Biochemist: Our target is an SRCR domain-containing protein from jawed vertebrates, and the binder is a nanobody, numbered sequentially rather than by an antibody scheme.

Target: GSPPRRVSQTTPGPTSSNSTVRLIGSTSRCSGRVEIFRNGQWGTVCDDFWSLNNAQVVCQQVGCGRATRALRWAYFGPGSGPIWLDNVQCSGNELSITDCVHGGLGSHNCRHDEDAGVICQGKCIFLF

Starting nanobody: DVQLVESGGGLVHPGGSLRLSCAASGRTSSIVSYGWFRQAPGKDREFVAAIDLSDDSTYYADSVQGRFTISRDNDKNSVYLQMNSLKPEDTAVYYCAAKSLLLKGGTLYDRTYWGRGTQVTVSS

A model of the two together, with the target as the first chain:
Amino acid sequence: GSPPRRVSQTTPGPTSSNSTVRLIGSTSRCSGRVEIFRNGQWGTVCDDFWSLNNAQVVCQQVGCGRATRALRWAYFGPGSGPIWLDNVQCSGNELSITDCVHGGLGSHNCRHDEDAGVICQGKCIFLF
Amino acid sequence: DVQLVESGGGLVHPGGSLRLSCAASGRTSSIVSYGWFRQAPGKDREFVAAIDLSDDSTYYADSVQGRFTISRDNDKNSVYLQMNSLKPEDTAVYYCAAKSLLLKGGTLYDRTYWGRGTQVTVSS
Repeated sequence: GSPPRRVSQTTPGPTSSNSTVRLIGSTSRCSGRVEIFRNGQWGTVCDDFWSLNNAQVVCQQVGCGRATRALRWAYFGPGSGPIWLDNVQCSGNELSITDCVHGGLGSHNCRHDEDAGVICQGKCIFLF
Repeated sequence: DVQLVESGGGLVHPGGSLRLSCAASGRTSSIVSYGWFRQAPGKDREFVAAIDLSDDSTYYADSVQGRFTISRDNDKNSVYLQMNSLKPEDTAVYYCAAKSLLLKGGTLYDRTYWGRGTQVTVSS
């Protein structure tokens, strides 16, 4: 068989120019509570309608491949600060979670024991 | 709209077992997920276990994984928490929660309902 081929293309990672989303509360950089940076402040996403499609958008946005789980009930612990999004309903193909249908920025009836989380496959693309 | 009543708490020695029950009444057909939380004195309420009703998938806090099991009885609108190998650090008030979907003004949103809690004490 042929030797392994070098992959010349990289998927953007969490430190890309679109780093307004982060995953917090896990030892893996590719799982955690979803936090969004807006108005100078990190905030969370409520788990209302939280789905695998929503998780897929987040996992792609942070450069962590395919989503494997969408987690509710502050599985990765409660965050603090504002709750930026509620009722998020992504198709799964959006570039950013803020492009999905939602209830409006900062509009929610939630508490931090309802913060949404994701588990992504977590494979960074390694160039050889 | 949804009422939740926990039962089954009590005093137990380390290594023992308890089974908590949560009976749901009211608009139970709209419930999409149940969760169990707990709160020890002086601490924030923390997640313990949950079950999503669409596919019966379950998930657990790391501190209880392998010792606690969440389950439900479709006919009785009830959710259970089987707690085995109990430790003193499991001492807390345990709360049942339910997430219910509501349609209001053409918009779907959810509401979370909480039970009153049941005390679990693990002591020598």

What is the site like?

Structural biologist: It is mostly loops, with the target's aromatic F49, W73 and Y75, acidic D47, D48, D113 and E114, and basic R69, R72 and R111. Every structure and outcome here is a computed prediction, with no binding measurements behind it.

Biochemist: In the first trial, how does the binder mutation T112A stack up against the starting design?

Structural biologist: It is predicted to be ahead, and becomes the running best. In CDR3, alanine keeps threonine's contact with target W73 but gives up a hydrogen bond to target E114. That bond may not repay the cost of burying a hydroxyl.

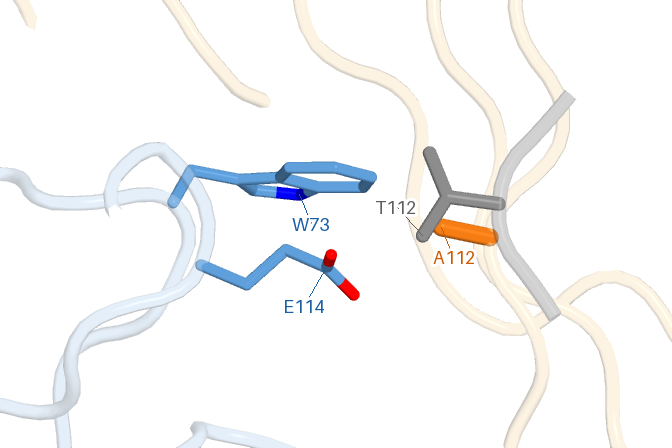
T112A beside target W73 and E114, with the old side chain gray, the new one orange and target residues blue. These views use one predicted model apiece and draw its polar contacts as dashes; the text goes by what most predictions agree on, which may be fewer bonds.

Biochemist: Does Y34E retain, exceed or fall short of the running best's binding?

Structural biologist: It falls far short in the prediction. This CDR1 tyrosine only grazes target W73, yet the glutamate variant cannot be placed reliably. Perhaps a charge here unsettles the nanobody's own structure.

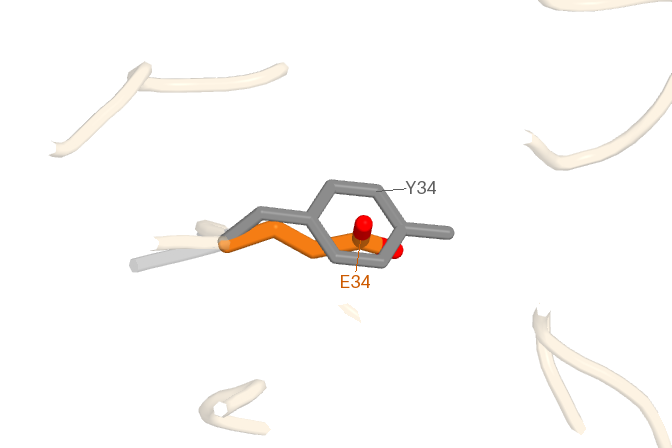
Y34E, laid onto the earlier design's pose.

Biochemist: Is A97T a poorer binder than the running best?

Structural biologist: Yes, it is predicted to be far poorer. The CDR3 alanine rests against target W73, and with threonine no dependable pose emerges. A branched side chain probably crowds the ring.

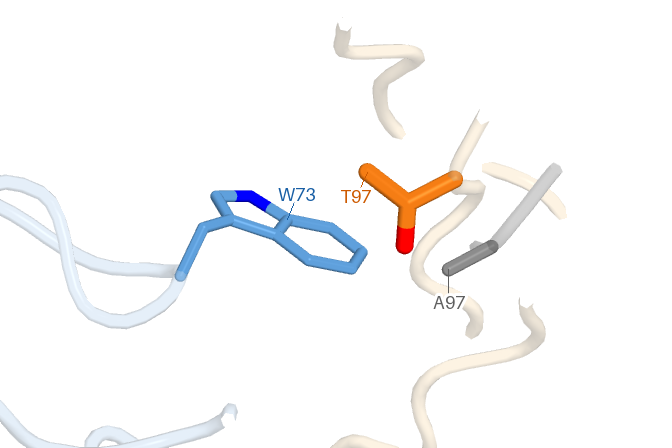
A97T beside target W73.

Biochemist: How does T58D compare?

Structural biologist: It comes out ahead on predicted binding and is carried forward. Both side chains at this CDR2 position only brush target R69. Longer-range attraction to that arginine could help, but the contacts don't explain the gain.

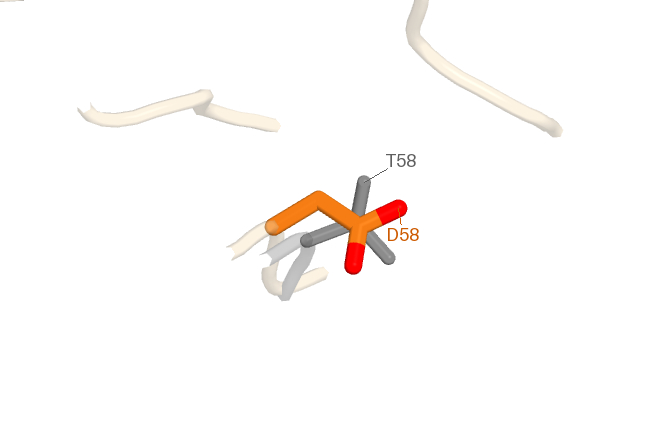
T58D in close-up.

Biochemist: Where does D52Q leave binding?

Structural biologist: Short of the running best, as modelled. The CDR2 aspartate forms a salt bridge with target R72, whereas neutral glutamine hardly reaches it, so the charge seems useful in this design.

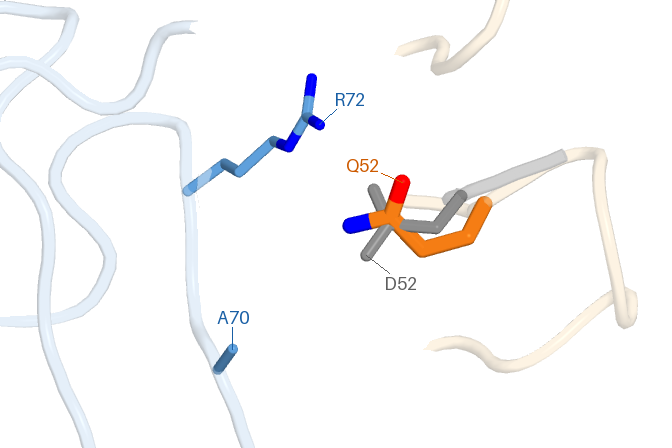
D52Q with target A70 and R72.

Biochemist: Does A112L make a poorer binder?

Structural biologist: Yes, the prediction is poorer. Leucine touches target E114 as well as W73, but the pose shifts. Binder D110 loses its contacts with target F49 and its salt bridge to target R72, and ends up near the like-charged E114. The extra bulk apparently displaces CDR3.

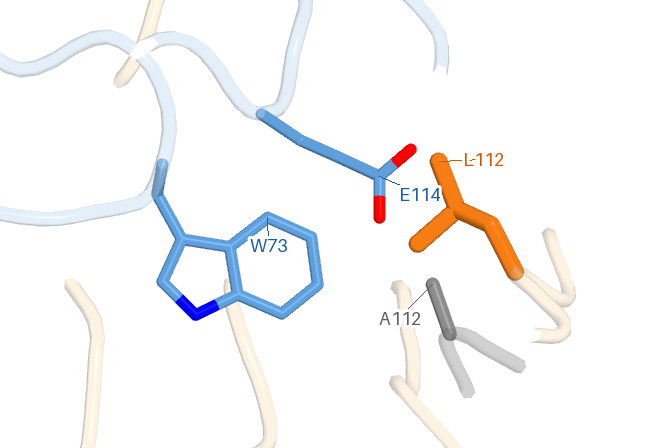
A112L with target W73 and E114.

Biochemist: How does Y59H stack up?

Structural biologist: Behind the running best, by prediction. Like the CDR2 tyrosine, histidine lies against target L71 and Y75, but it misses the hydrogen bond to the backbone of target R72, plausibly because it is shorter. Binder A50 also loses touch with target W73.

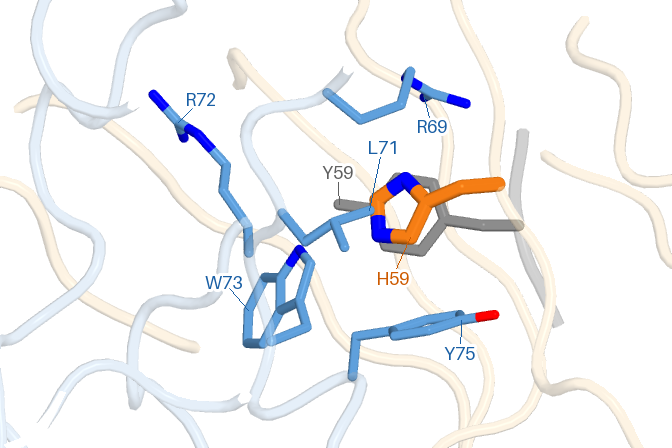
Y59H with target L71, R72, Y75 and their neighbours.

Biochemist: Does S33W match, exceed or fall short of the running best?

Structural biologist: Its computed binding falls far short. The CDR1 serine nestles against target W73 and hydrogen-bonds to it, while the variant finds no convincing pose. There is probably no room for a second tryptophan.

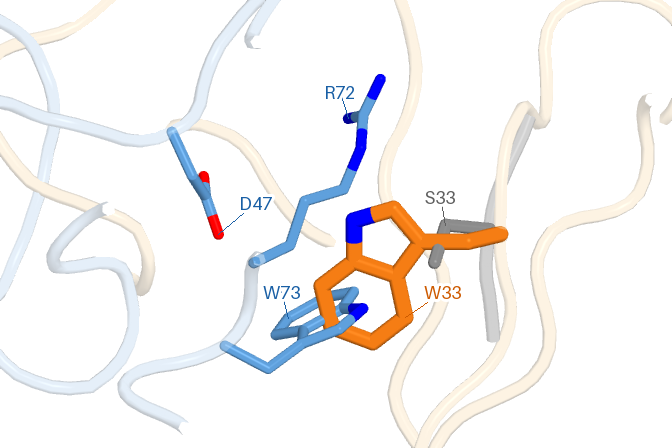
S33W, laid onto the earlier design's pose, with target D47, R72 and W73.

Biochemist: Is A97E a poorer binder?

Structural biologist: Yes, it is expected to be much poorer. Alanine's contact with target W73 again gives way to an uncertain pose. Since neutral threonine also fails, size is the likely shared problem, and burying a charge may add to it.

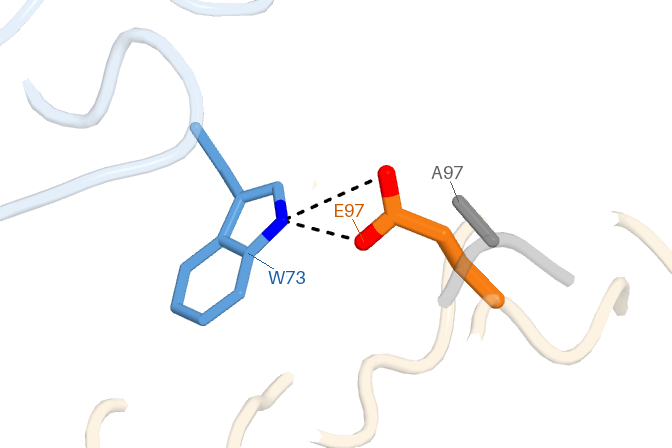
A97E beside target W73.

Biochemist: Where does Y109F stand?

Structural biologist: Roughly level in predicted binding, so tyrosine stays. Either ring at this CDR3 position just skims target F49 and N87, suggesting that the hydroxyl matters little. Binder Y60 gains a backbone hydrogen bond to target Y75 without evident benefit.

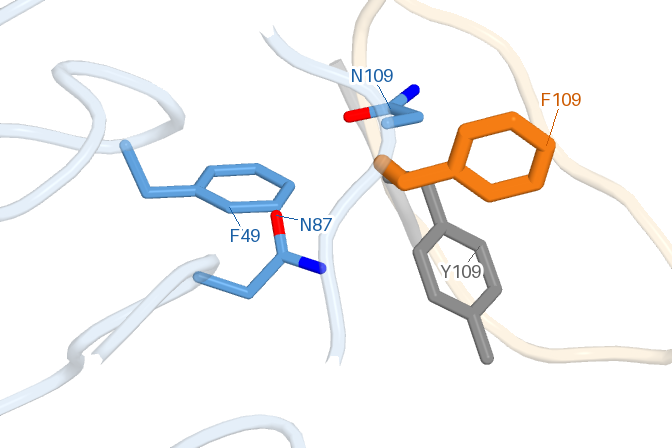
Y109F with target F49, N87 and N109.

Biochemist: What happens to binding with Y59F?

Structural biologist: It is predicted to fall far short. Phenylalanine touches target L71, R72 and Y75, but lacks a hydroxyl to bond with the R72 backbone. Binder D110 also loses its packing against target F49 and its salt bridge to R72. Both replacements point to tyrosine's hydrogen bond being important.

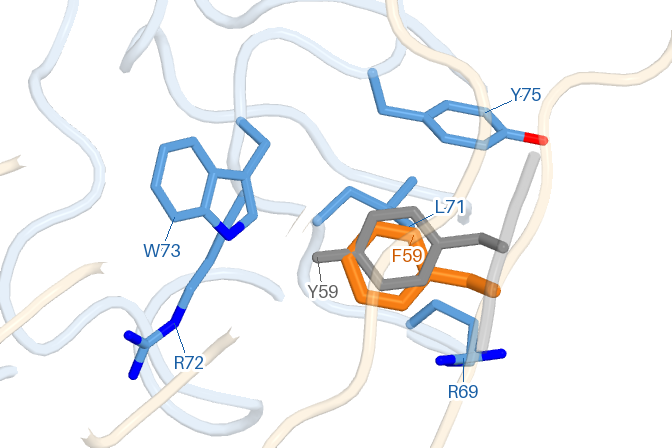
Y59F with target L71, R72, Y75 and their neighbours.

Biochemist: Is S57D a poorer binder?

Structural biologist: No, it is modelled as equivalent, and is not kept. The CDR2 serine scarcely meets target R69, while aspartate forms a salt bridge with it. The cost of taking water away from the two charges may cancel their attraction.

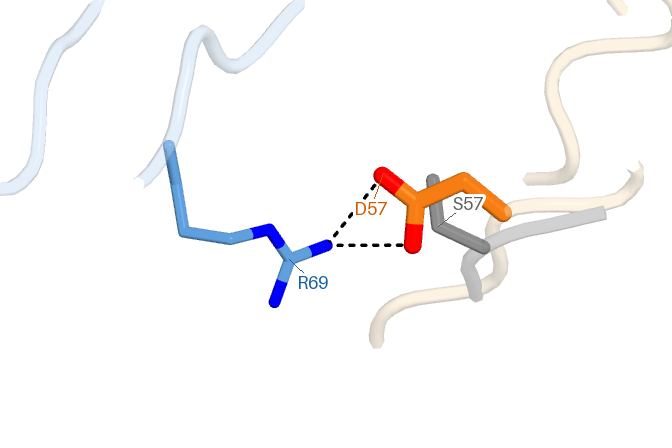
S57D beside target R69.

Biochemist: How does D110E stack up?

Structural biologist: Far ahead in predicted binding, making it the running best. This CDR3 glutamate keeps aspartate's contacts with the target: a salt bridge to R72, packing against F49 and the like-charged D48, a hydrogen bond to the F49 backbone, and another from its own backbone to N109. Elsewhere, binder K99 now presses against target E114, and binder W114 leaves target W73. The longer side chain may reach the same partners with less strain, though the contacts don't explain so large a gain.

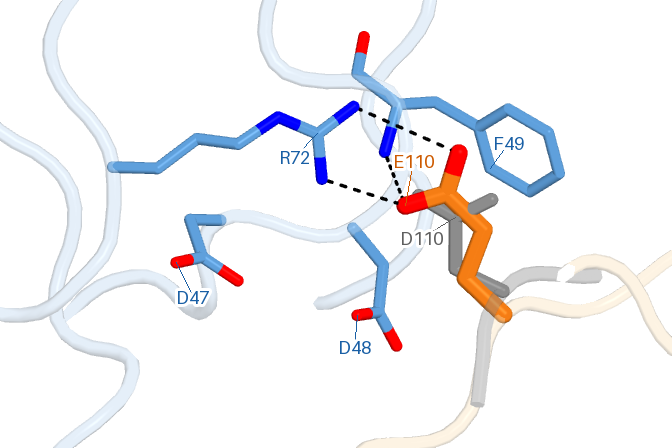
D110E with target D47, D48, F49 and R72.

Biochemist: Does K99H retain, exceed or fall short of that binding?

Structural biologist: It falls short in the prediction. The CDR3 lysine forms salt bridges with target D47, D48 and E114. Histidine, usually neutral, keeps the contact with target W73 but offers only hydrogen bonds to D47 and E114, probably leaving that acidic cluster less well compensated. Binder A112 also loses contact with W73.

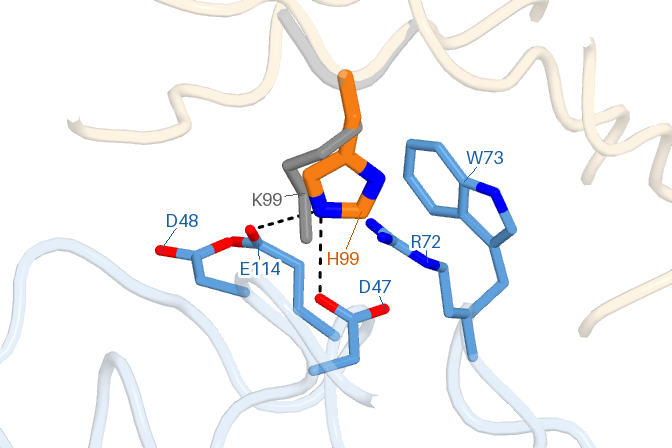
K99H with target D47, D48, R72, W73 and E114.

Biochemist: Is Y34L a poorer binder?

Structural biologist: No, it is predicted to be equivalent, and tyrosine stays. Both make only glancing contact with target W73. Set beside Y34E, this suggests that the position needs hydrophobic character but can do without a ring.

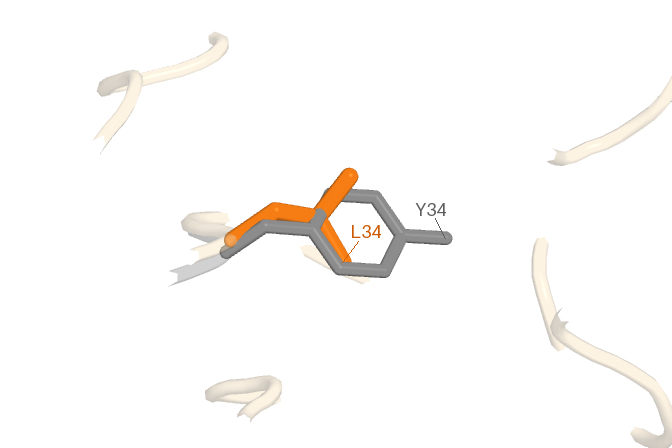
Y34L in close-up.

Biochemist: How does K99Y compare?

Structural biologist: It is far behind on computed binding. No trustworthy pose emerges, so its contacts are unknown. A bulky, neutral ring presumably cannot replace lysine's salt bridges to the target's acids.

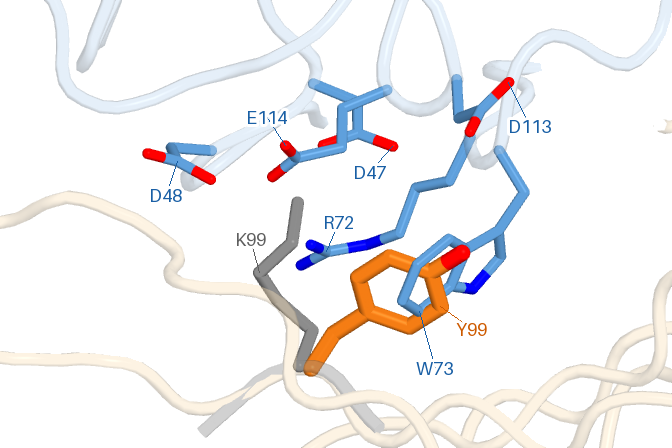
K99Y, laid onto the earlier design's pose, with target D47, D48, W73, E114 and their neighbours.

Biochemist: Does K99R match, exceed or fall short of the running best?

Structural biologist: It is predicted to fall far short. Arginine preserves lysine's salt bridges, but now presses against the like-charged target R72. Binder Y59 loses its hydrogen bond to that residue's backbone, and binder S33 and L108 lose their packing against target W73 and F49 respectively, although binder W114 regains W73. Charge alone seems insufficient when the broader side chain disturbs its neighbours.

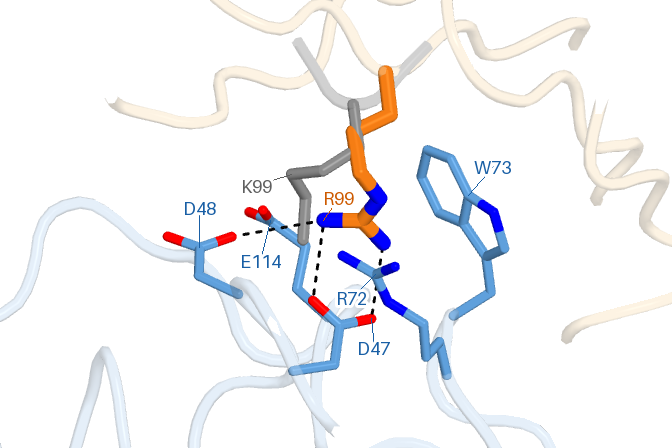
K99R with target D47, D48, R72, W73 and E114.

Biochemist: Which design is best overall?

Structural biologist: The one carrying T112A, T58D and D110E. It is predicted to bind far better than the starting design, with a confidently modelled interface.

Final nanobody: DVQLVESGGGLVHPGGSLRLSCAASGRTSSIVSYGWFRQAPGKDREFVAAIDLSDDSDYYADSVQGRFTISRDNDKNSVYLQMNSLKPEDTAVYYCAAKSLLLKGGTLYERAYWGRGTQVTVSS

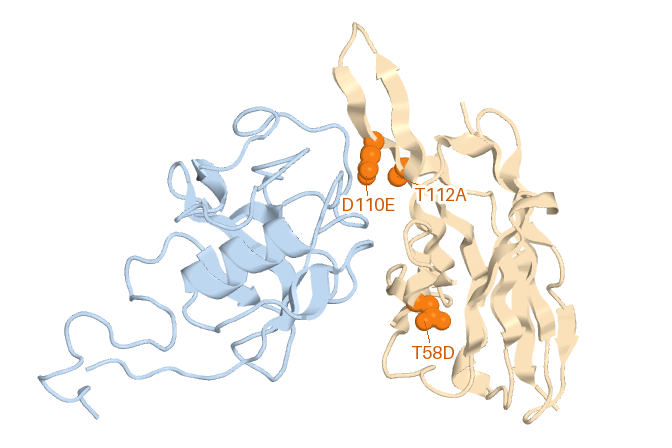
The final complex, with the target pale blue, the binder pale orange and the side chains changed by T112A, T58D and D110E as orange spheres.

Biochemist: So what does this target want from a binder?

Structural biologist: The predictions favor a snug pocket around target W73, lined by the binder's aromatic F37 and F47 and small S33, A50, A97 and A112. They favor lysine at binder position 99 for the target's D47, D48 and E114, glutamate at 110 for its F49 and R72, and tyrosine at 59 for its L71, Y75 and R72 backbone. Aspartate is preferred at binder positions 58 and 52, although the D52 salt bridge is absent from the final model. Binder L101 and L108 cover target F49, and binder R45 pairs with target D113, but no trial varies them.

The predictions argue against extra bulk at binder positions 33, 97 and 112, an acid at 34, and even conservative replacements for binder Y59 or K99.